# Nanobody replacements against a DUF3325 domain-containing protein

The binder covered two stretches of a DUF3325 domain-containing protein from Acetobacteraceae, each part helix and part loop. One presented an acidic side chain among mostly nonpolar neighbors, and the other carried a proline and several basic residues. All structures and binding effects here came from computation rather than experiment.

Target sequence: MSAFFLSALLLSVSAYIHTLSQDPAMRPANPIADQFWRGLSYLCLAGWVLIILRGFYDRHWADGLAALLGSFAVNWWFGHRGPKRTWPGISMLFGVVGLGLATYSFLYE

Starting nanobody: QVQLVESGGGLVQPGRSLRLSCAASGYDISYALMAWYRQAPGKQRELVASILSDDTTAYADSVKGRFTISRDNGKNTVYLQMNSLKPEDTAVYYCNVKLYGYWGQGTQVTVSS

The predicted pose of the binder on its target:
């Protein structure tokens, strides 16, 4: 699986999970971690948009479409699992790894 | 079609208890982030308690230690046990499914001597 495609999925899930952060049960207790998560999720959304656009304009359009459809599919799958207290940590982990993979894909793929 | 029906509200004296129920239909609450909100006259709607799909809970500071949120997935129902009620708890209480924004009609709780 290419860094391009994997980064798209990870960034998508990271941003999706952060949409649940309105509820205190879904927020880290540490205010620093909470601010980090918020800033990270903005970067993840921006990075996801750039990776999808790169798929359509700098790669085969099929790569962009697959990344887009894969992103919706994985978010749909997470939505069916139901929110758990582990999700903020998963969102931050996926966001950091996803941004790293997106950077790698942009530089070397 | 999703419906949330709240019940169990009423008029009670300070220090007494009430148990609110929220029966859901058309939606399986087992995988939901469920919440109770309340709105006093002239005030903004505020979160009272929430419960994740793994039964992790959170409470507003004003009700912590007095209120308990729970769920019975078999009955597809969420509960709010309200102990040691105060006049400040007087409000319309609403049940909510956070992800999809479904709301019940509300049930009035009045705490007055």
């Amino acid at each position: 699986m290419s860094a391009f495609f994997l980064s798209a999925l990870l960034l998508s899930v990271s941003a999706y999970i952060h949409t649940l952060s309105q509820d205190p049960a879904m927020r880290p207790a540490n205010p620093i971690a909470d601010q980090f998560w918020r800033g990270l999720s903005y970067l993840c959304l921006a990075g996801w948009v750039l990776i999808i656009l790169r798929g359509f304009y700098d790669r085969h359009w099929a790569d962009g479409l697959a990344a887009l459809l894969g992103s919706f599919a994985v978010n749909w799958w997470f939505g069916h699992r139901g929110p758990k207290r582990t999700w903020p940590g998963i969102s931050m982990l996926f966001g950091v790894v996803g941004l790293g993979l997106a950077t790698y894909s942009f530089l070397y793929e | 079609q999703v419906q949330l029906v709240e019940s169990g509200g009423g008029l009670v004296q300070p220090g007494r208890s009430l148990r609110l129920s929220c029966a859901a239909s058309g939606y399986d609450i087992s995988y939901a982030l469920m919440a109770w909100y309340r709105q006093a006259p002239g005030k903004q709607r505020e979160l009272v308690a929430s419960i994740l799909s793994d039964d992790t809970t959170a409470y507003a500071d004003s009700v912590k230690g007095r209120f308990t949120i729970s769920r019975d997935n078999g009955k597809n129902t969420v509960y709010l046990q309200m102990n040691s009620l105060k006049p400040e708890d007087t409000a319309v209480y609403y049940c909510n499914v956070k992800l999809y924004g479904y709301w019940g009609q509300g049930t009035q709780v009045t705490v007055s001597s």

Numbering ran sequentially along each chain, with no antibody scheme. The binder faced target residues L20 to M26 and G79 to R85. Each variant was built on and compared with the template, the best design so far.

## 1. A32Y/T56Q

On this prediction, A32Y/T56Q made binding far weaker. In the binder, A32 of CDR1 had grazed target P83, and T56 of CDR2 had rested on target R85. Both side chains grew, but no reliable pose emerged to show which was responsible.

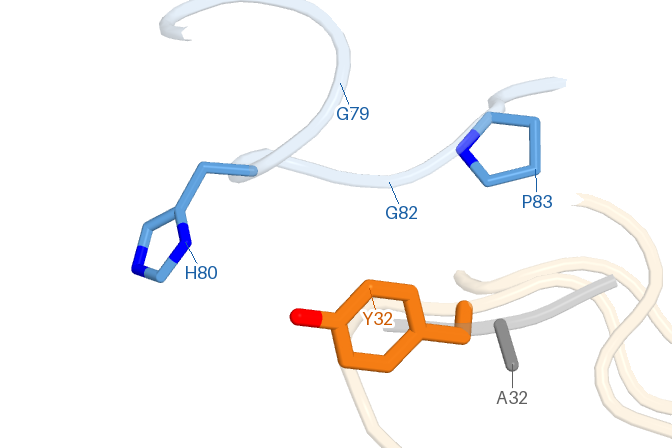
A32Y near target G79, H80, G82 and P83, with the old side chain gray, the new one orange and the target blue. In every panel, a dashed line is a polar contact in that particular model; some don't hold up in repeat predictions, and the text doesn't count them.

## 2. Y31T/L33I

Y31T/L33I seemed to enhance predicted affinity, and became the template. Like the tyrosine before it, T31 in CDR1 only brushed the target around H80. I33 kept the leucine's contact with target D23 and added P83, which binder L52 released. The branched isoleucine may have fitted better, though neither replacement was tested alone.

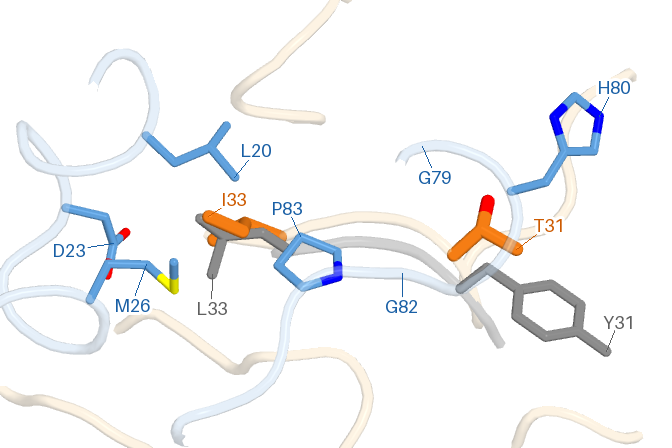
Y31T/L33I with target L20, D23, M26, H80 and P83.

## 3. L52H/A58L

Under L52H/A58L, modelled binding was much worse, with no dependable pose. In CDR2, L52 had spanned both target stretches through A25, M26 and K84, while A58 lay against P24 and A25. Polarity at 52 or bulk at 58 could have disturbed this largely nonpolar fit.

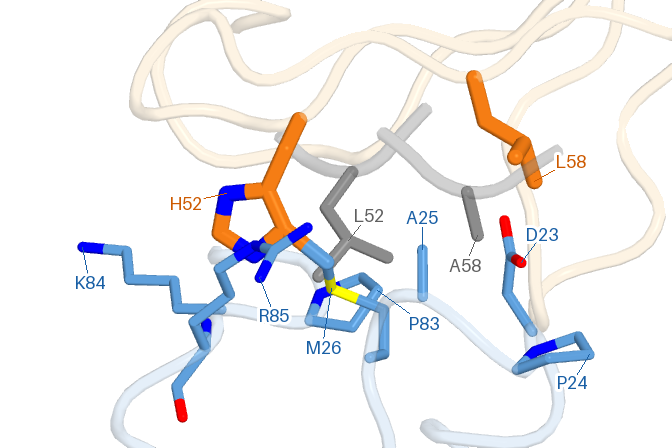
L52H/A58L beside target P24, A25, M26 and K84.

## 4. I33L/S53Y

I33L/S53Y yielded a binder predicted to be about equivalent to the template, which was kept. L33 retained target D23 and P83 and added M26. In CDR2, Y53 gave up the serine's packing on target G82 and P83 and its hydrogen bonds to the P83 backbone, instead meeting K84 and bonding to the R85 backbone. Neighboring contacts shifted, with binder D54 gaining a salt bridge to R85, so gains and losses may have cancelled.

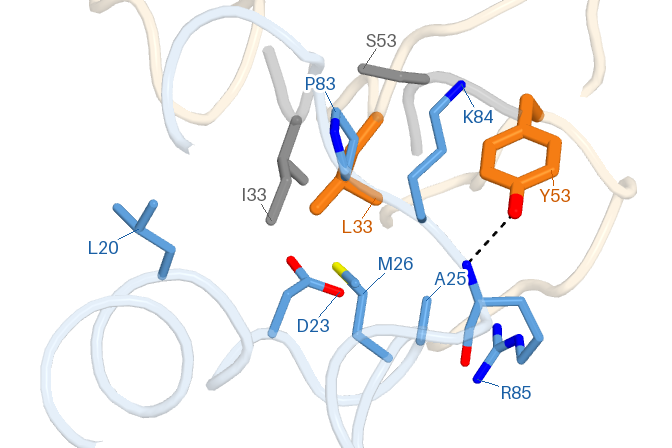
I33L/S53Y with target D23, M26, P83, K84 and R85.

## 5. S50D/T56P

S50D/T56P sharply lowered computed affinity and left no credible pose. S50 in CDR2 had hydrogen-bonded to target D23, so aspartate there risked repulsion between like charges. Proline, replacing the threonine against target R85, could also have strained the loop.

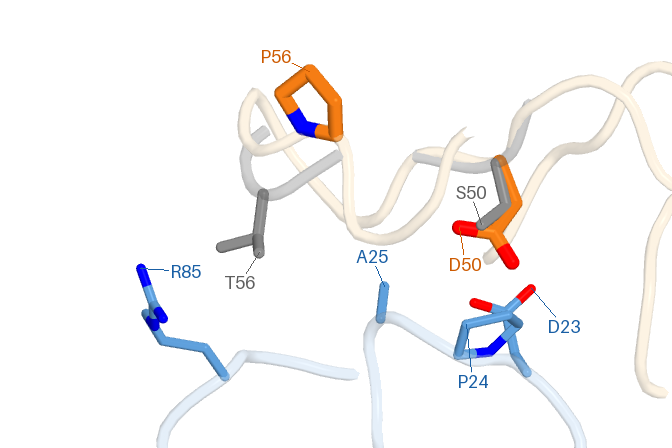
S50D/T56P laid onto the template's pose, near target D23 and R85.

## 6. L52D/L99V

With L52D/L99V, predicted binding was far weaker, and the complex could not be placed reliably. Aspartate put a charge where leucine had met target A25, M26 and K84. In CDR3, valine shortened the side chain that had reached target L20. Either could have cost hydrophobic contact.

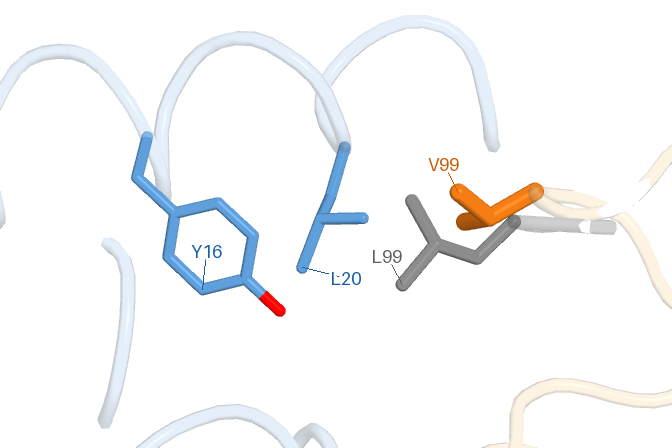
L99V laid onto the template's pose, near target Y16 and L20.

## 7. T56Y/T57A

T56Y/T57A appeared to enhance modelled affinity, and was carried forward. Y56 kept the threonine's packing on target R85 and extended to A25, plausibly because a broad ring could cover both. Its CDR2 neighbor T57 had scarcely reached A25, and A57 made no consistent contact, which suggested tyrosine as the likelier contributor.

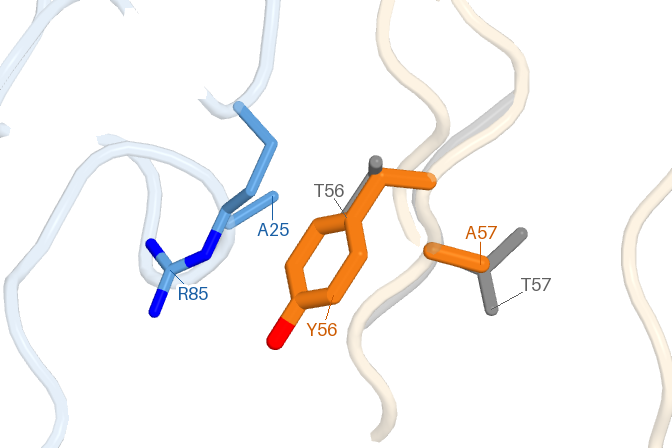
T56Y/T57A with target A25 and R85.

## 8. D54T/A58V

Under D54T/A58V, computed binding was much worse, and no trustworthy pose remained. D54 in CDR2 had packed on target K84 and hydrogen-bonded to the R85 backbone. Threonine removed a negative charge beside these basic residues, while valine may have crowded target P24 and A25.

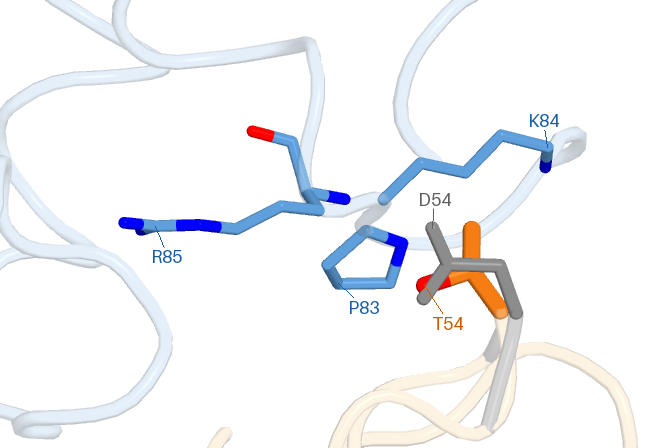
D54T laid onto the template's pose, near target P83, K84 and R85.

## 9. I33G/K98H

I33G/K98H yielded a looser predicted binder. Glycine lost the isoleucine's packing on target D23 and only grazed P83. In CDR3, H98 still lay against D23, but a hydrogen bond replaced the lysine's salt bridge. New contacts from binder L52, S53 and L99 apparently failed to compensate.

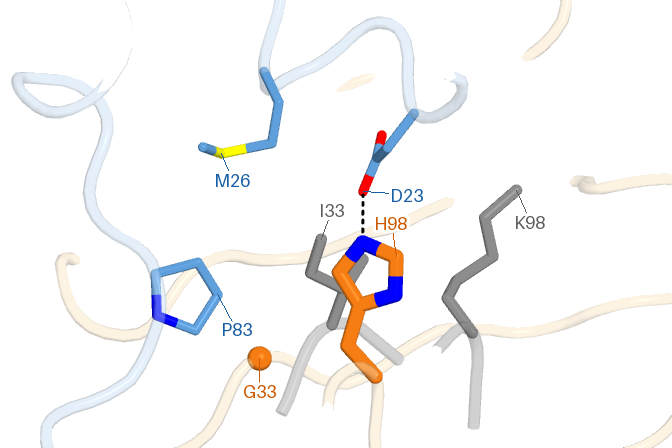
I33G/K98H with target D23, M26 and P83.

## 10. A58G/L99F

A58G/L99F kept predicted affinity roughly unchanged, and the template stayed. Glycine surrendered the alanine's packing on target P24 and A25, retaining only a faint touch of A25. F99 spread from target L20 onto Q22 and D23, and binder D54 gained a salt bridge to R85, perhaps offsetting the loss.

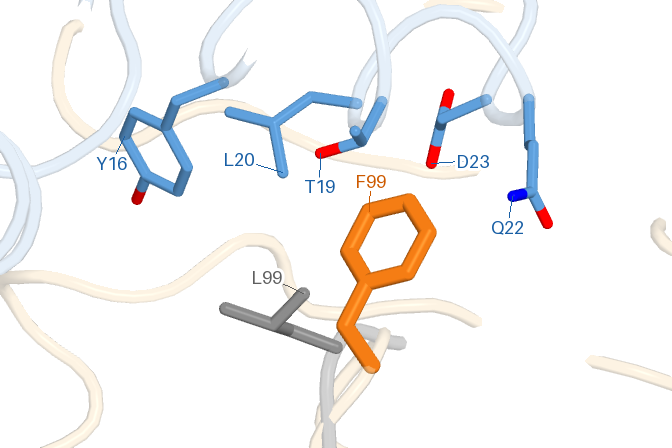
L99F with target Y16, T19, L20, Q22 and D23.

## 11. A32Y/Y56V

On this prediction, A32Y/Y56V made binding weaker. Y32 merely skimmed target P83, as alanine had. V56 held target R85 but no longer reached A25, consistent with the ring having been useful. Since Y32 allowed a pose here, suspicion for variant 1 shifted toward Q56.

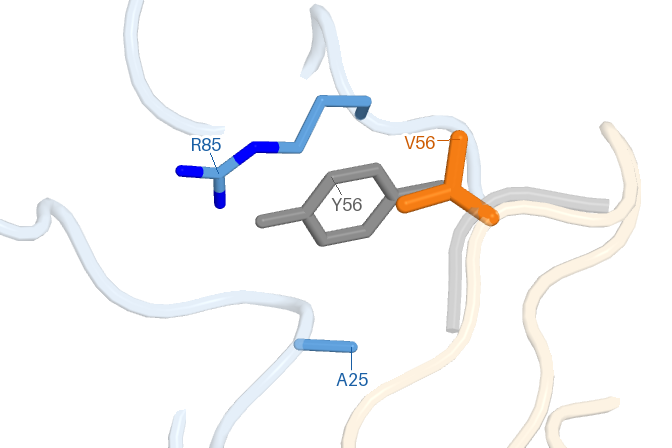
Y56V beside target A25 and R85.

## 12. S50K/Y56Q

S50K/Y56Q seemed to diminish modelled affinity greatly, leaving no convincing pose. Lysine complemented the charge of target D23, but may have been too long for the space where serine had bonded to it. Glutamine also removed the ring lying on target A25 and R85.

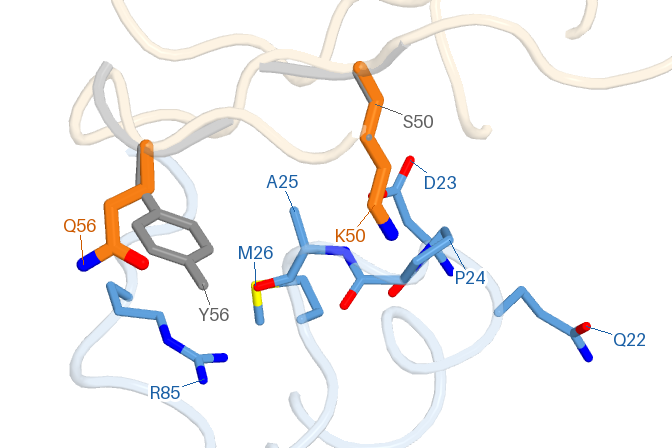
S50K/Y56Q laid onto the template's pose, near target D23, A25 and R85.

## 13. S50T/S53Y

Under S50T/S53Y, predicted binding was far worse, without a reliable pose. Threonine preserved the hydroxyl that had bonded to target D23 but added a methyl group, while tyrosine displaced the serine against G82 and P83. Y53 had been tolerated in variant 4, which hinted at tight space around position 50, although the surrounding binder residues differed.

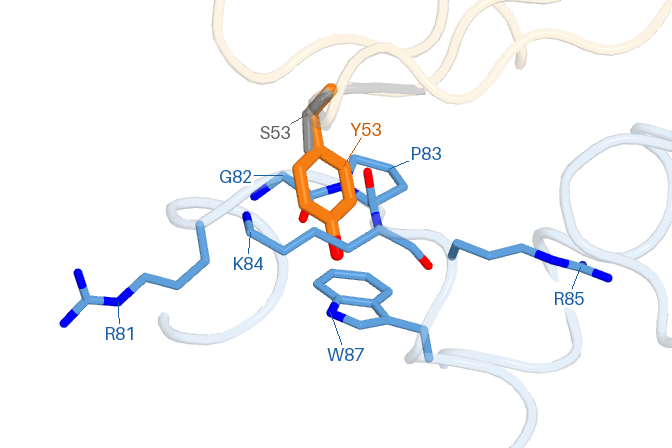
S53Y laid onto the template's pose, near target G82, P83, K84 and R85.

## 14. Y56H/A58N

Y56H/A58N yielded a looser binder in the model. H56 kept target R85 but lost A25, as valine had. N58 still packed on target P24 and A25, though it brought a polar amide to a nonpolar patch. Binder T31 gained packing on G82, evidently too little to compensate.

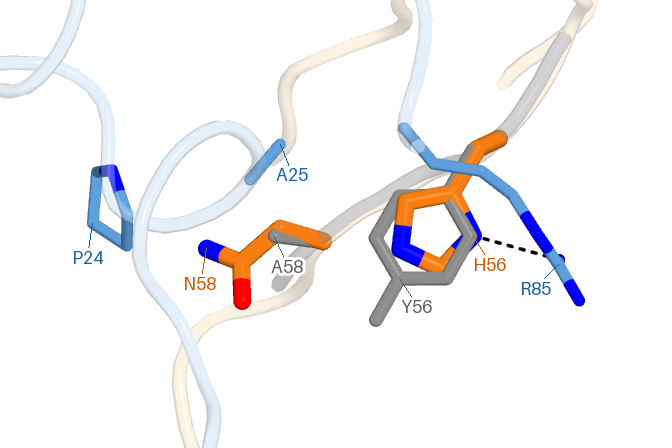
Y56H/A58N with target P24, A25 and R85.

## 15. L52N/K98R

L52N/K98R lowered computed affinity steeply, and no dependable pose was found. Arginine kept the charge with which lysine had paired with target D23, in a bulkier form. Asparagine replaced the leucine lying across target A25, M26, K84 and R85. Every polar replacement at 52 had accompanied a lost pose, suggesting a need for hydrophobic packing.

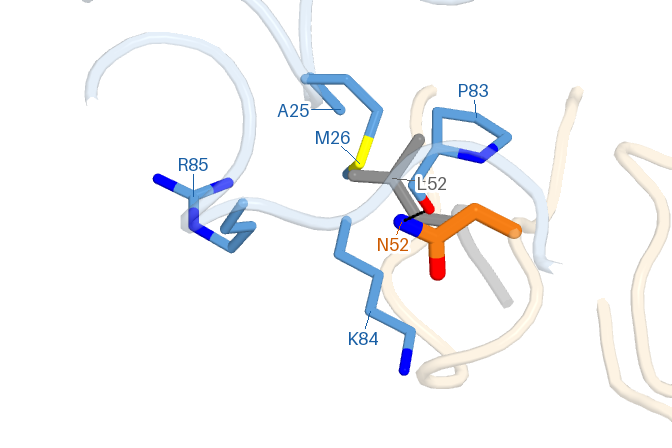
L52N with target A25, M26, P83, K84 and R85.

## 16. T31Q/K98H

With T31Q/K98H, predicted binding was stronger, and the variant became the template. The longer Q31 packed on target H80, which threonine had only brushed. H98 again traded the salt bridge to target D23 for a hydrogen bond. The salt bridge thus looked dispensable, and G33 became the likelier cause of the loss in variant 9.

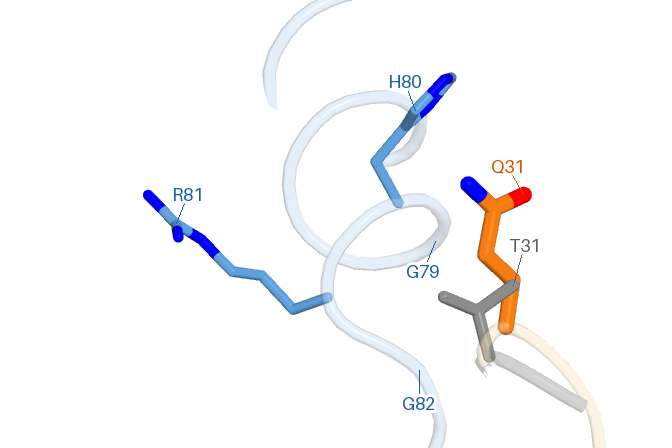
T31Q with target G79, H80, R81 and G82.

## 17. S53D/L99K

S53D/L99K appeared to diminish predicted affinity. D53 kept the packing on target G82 and P83 and the backbone-to-backbone bond with P83, but exchanged the serine's other hydrogen bond for a salt bridge to K84. K99 retained target L20 and lost Q22, which binder H98 picked up. Placing charge beside nonpolar L20 may have outweighed the new ion pair.

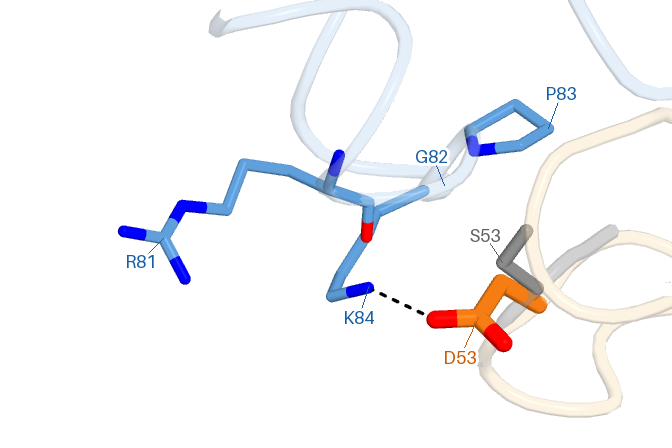
S53D with target R81, G82, P83 and K84.

## The final design

Variant 16 was the best overall, carrying Y31Q/L33I/T56Y/T57A/K98H relative to the start. Its predicted binding was far better than the starting nanobody's, although the modelled interface was only moderately certain.

Final sequence: QVQLVESGGGLVQPGRSLRLSCAASGYDISQAIMAWYRQAPGKQRELVASILSDDYAAYADSVKGRFTISRDNGKNTVYLQMNSLKPEDTAVYYCNVHLYGYWGQGTQVTVSS

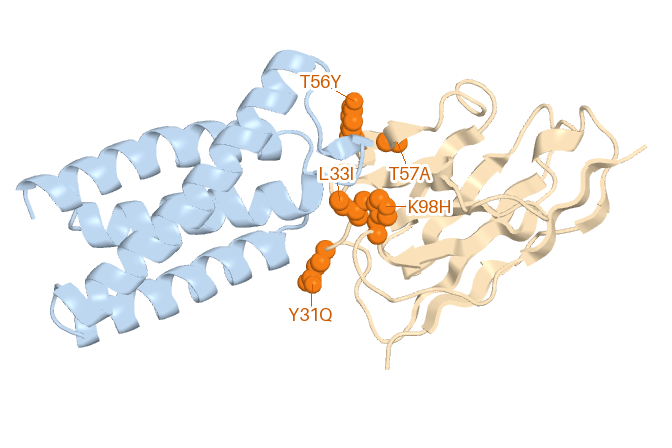
The final complex, with the target pale blue, the binder pale orange and the side chains that differ from the start as orange spheres.

## What the target wanted

Because replacements came in pairs, individual preferences remained inferences. The predictions favored a CDR2 that joined both target stretches, with hydrophobic L52 across A25, M26, K84 and R85, and the ring of Y56 on A25 and R85. Binder S53 and D54 supplied hydrogen bonds to the target backbone at P83 and R85.

Around target D23, they favored a small hydrogen-bonding serine at binder position 50, isoleucine or leucine at 33, and a polar partner such as histidine at 98. Elsewhere they favored glutamine at 31 against target H80, a small residue at 58 beside framework L47 on target P24, and leucine or phenylalanine at 99 on target L20.

The predictions argued against polar residues at 52, anything larger than serine at 50, glycine at 33, leucine or valine at 58, and giving up the tyrosine at 56. Added salt bridges did not by themselves signal better predicted binding.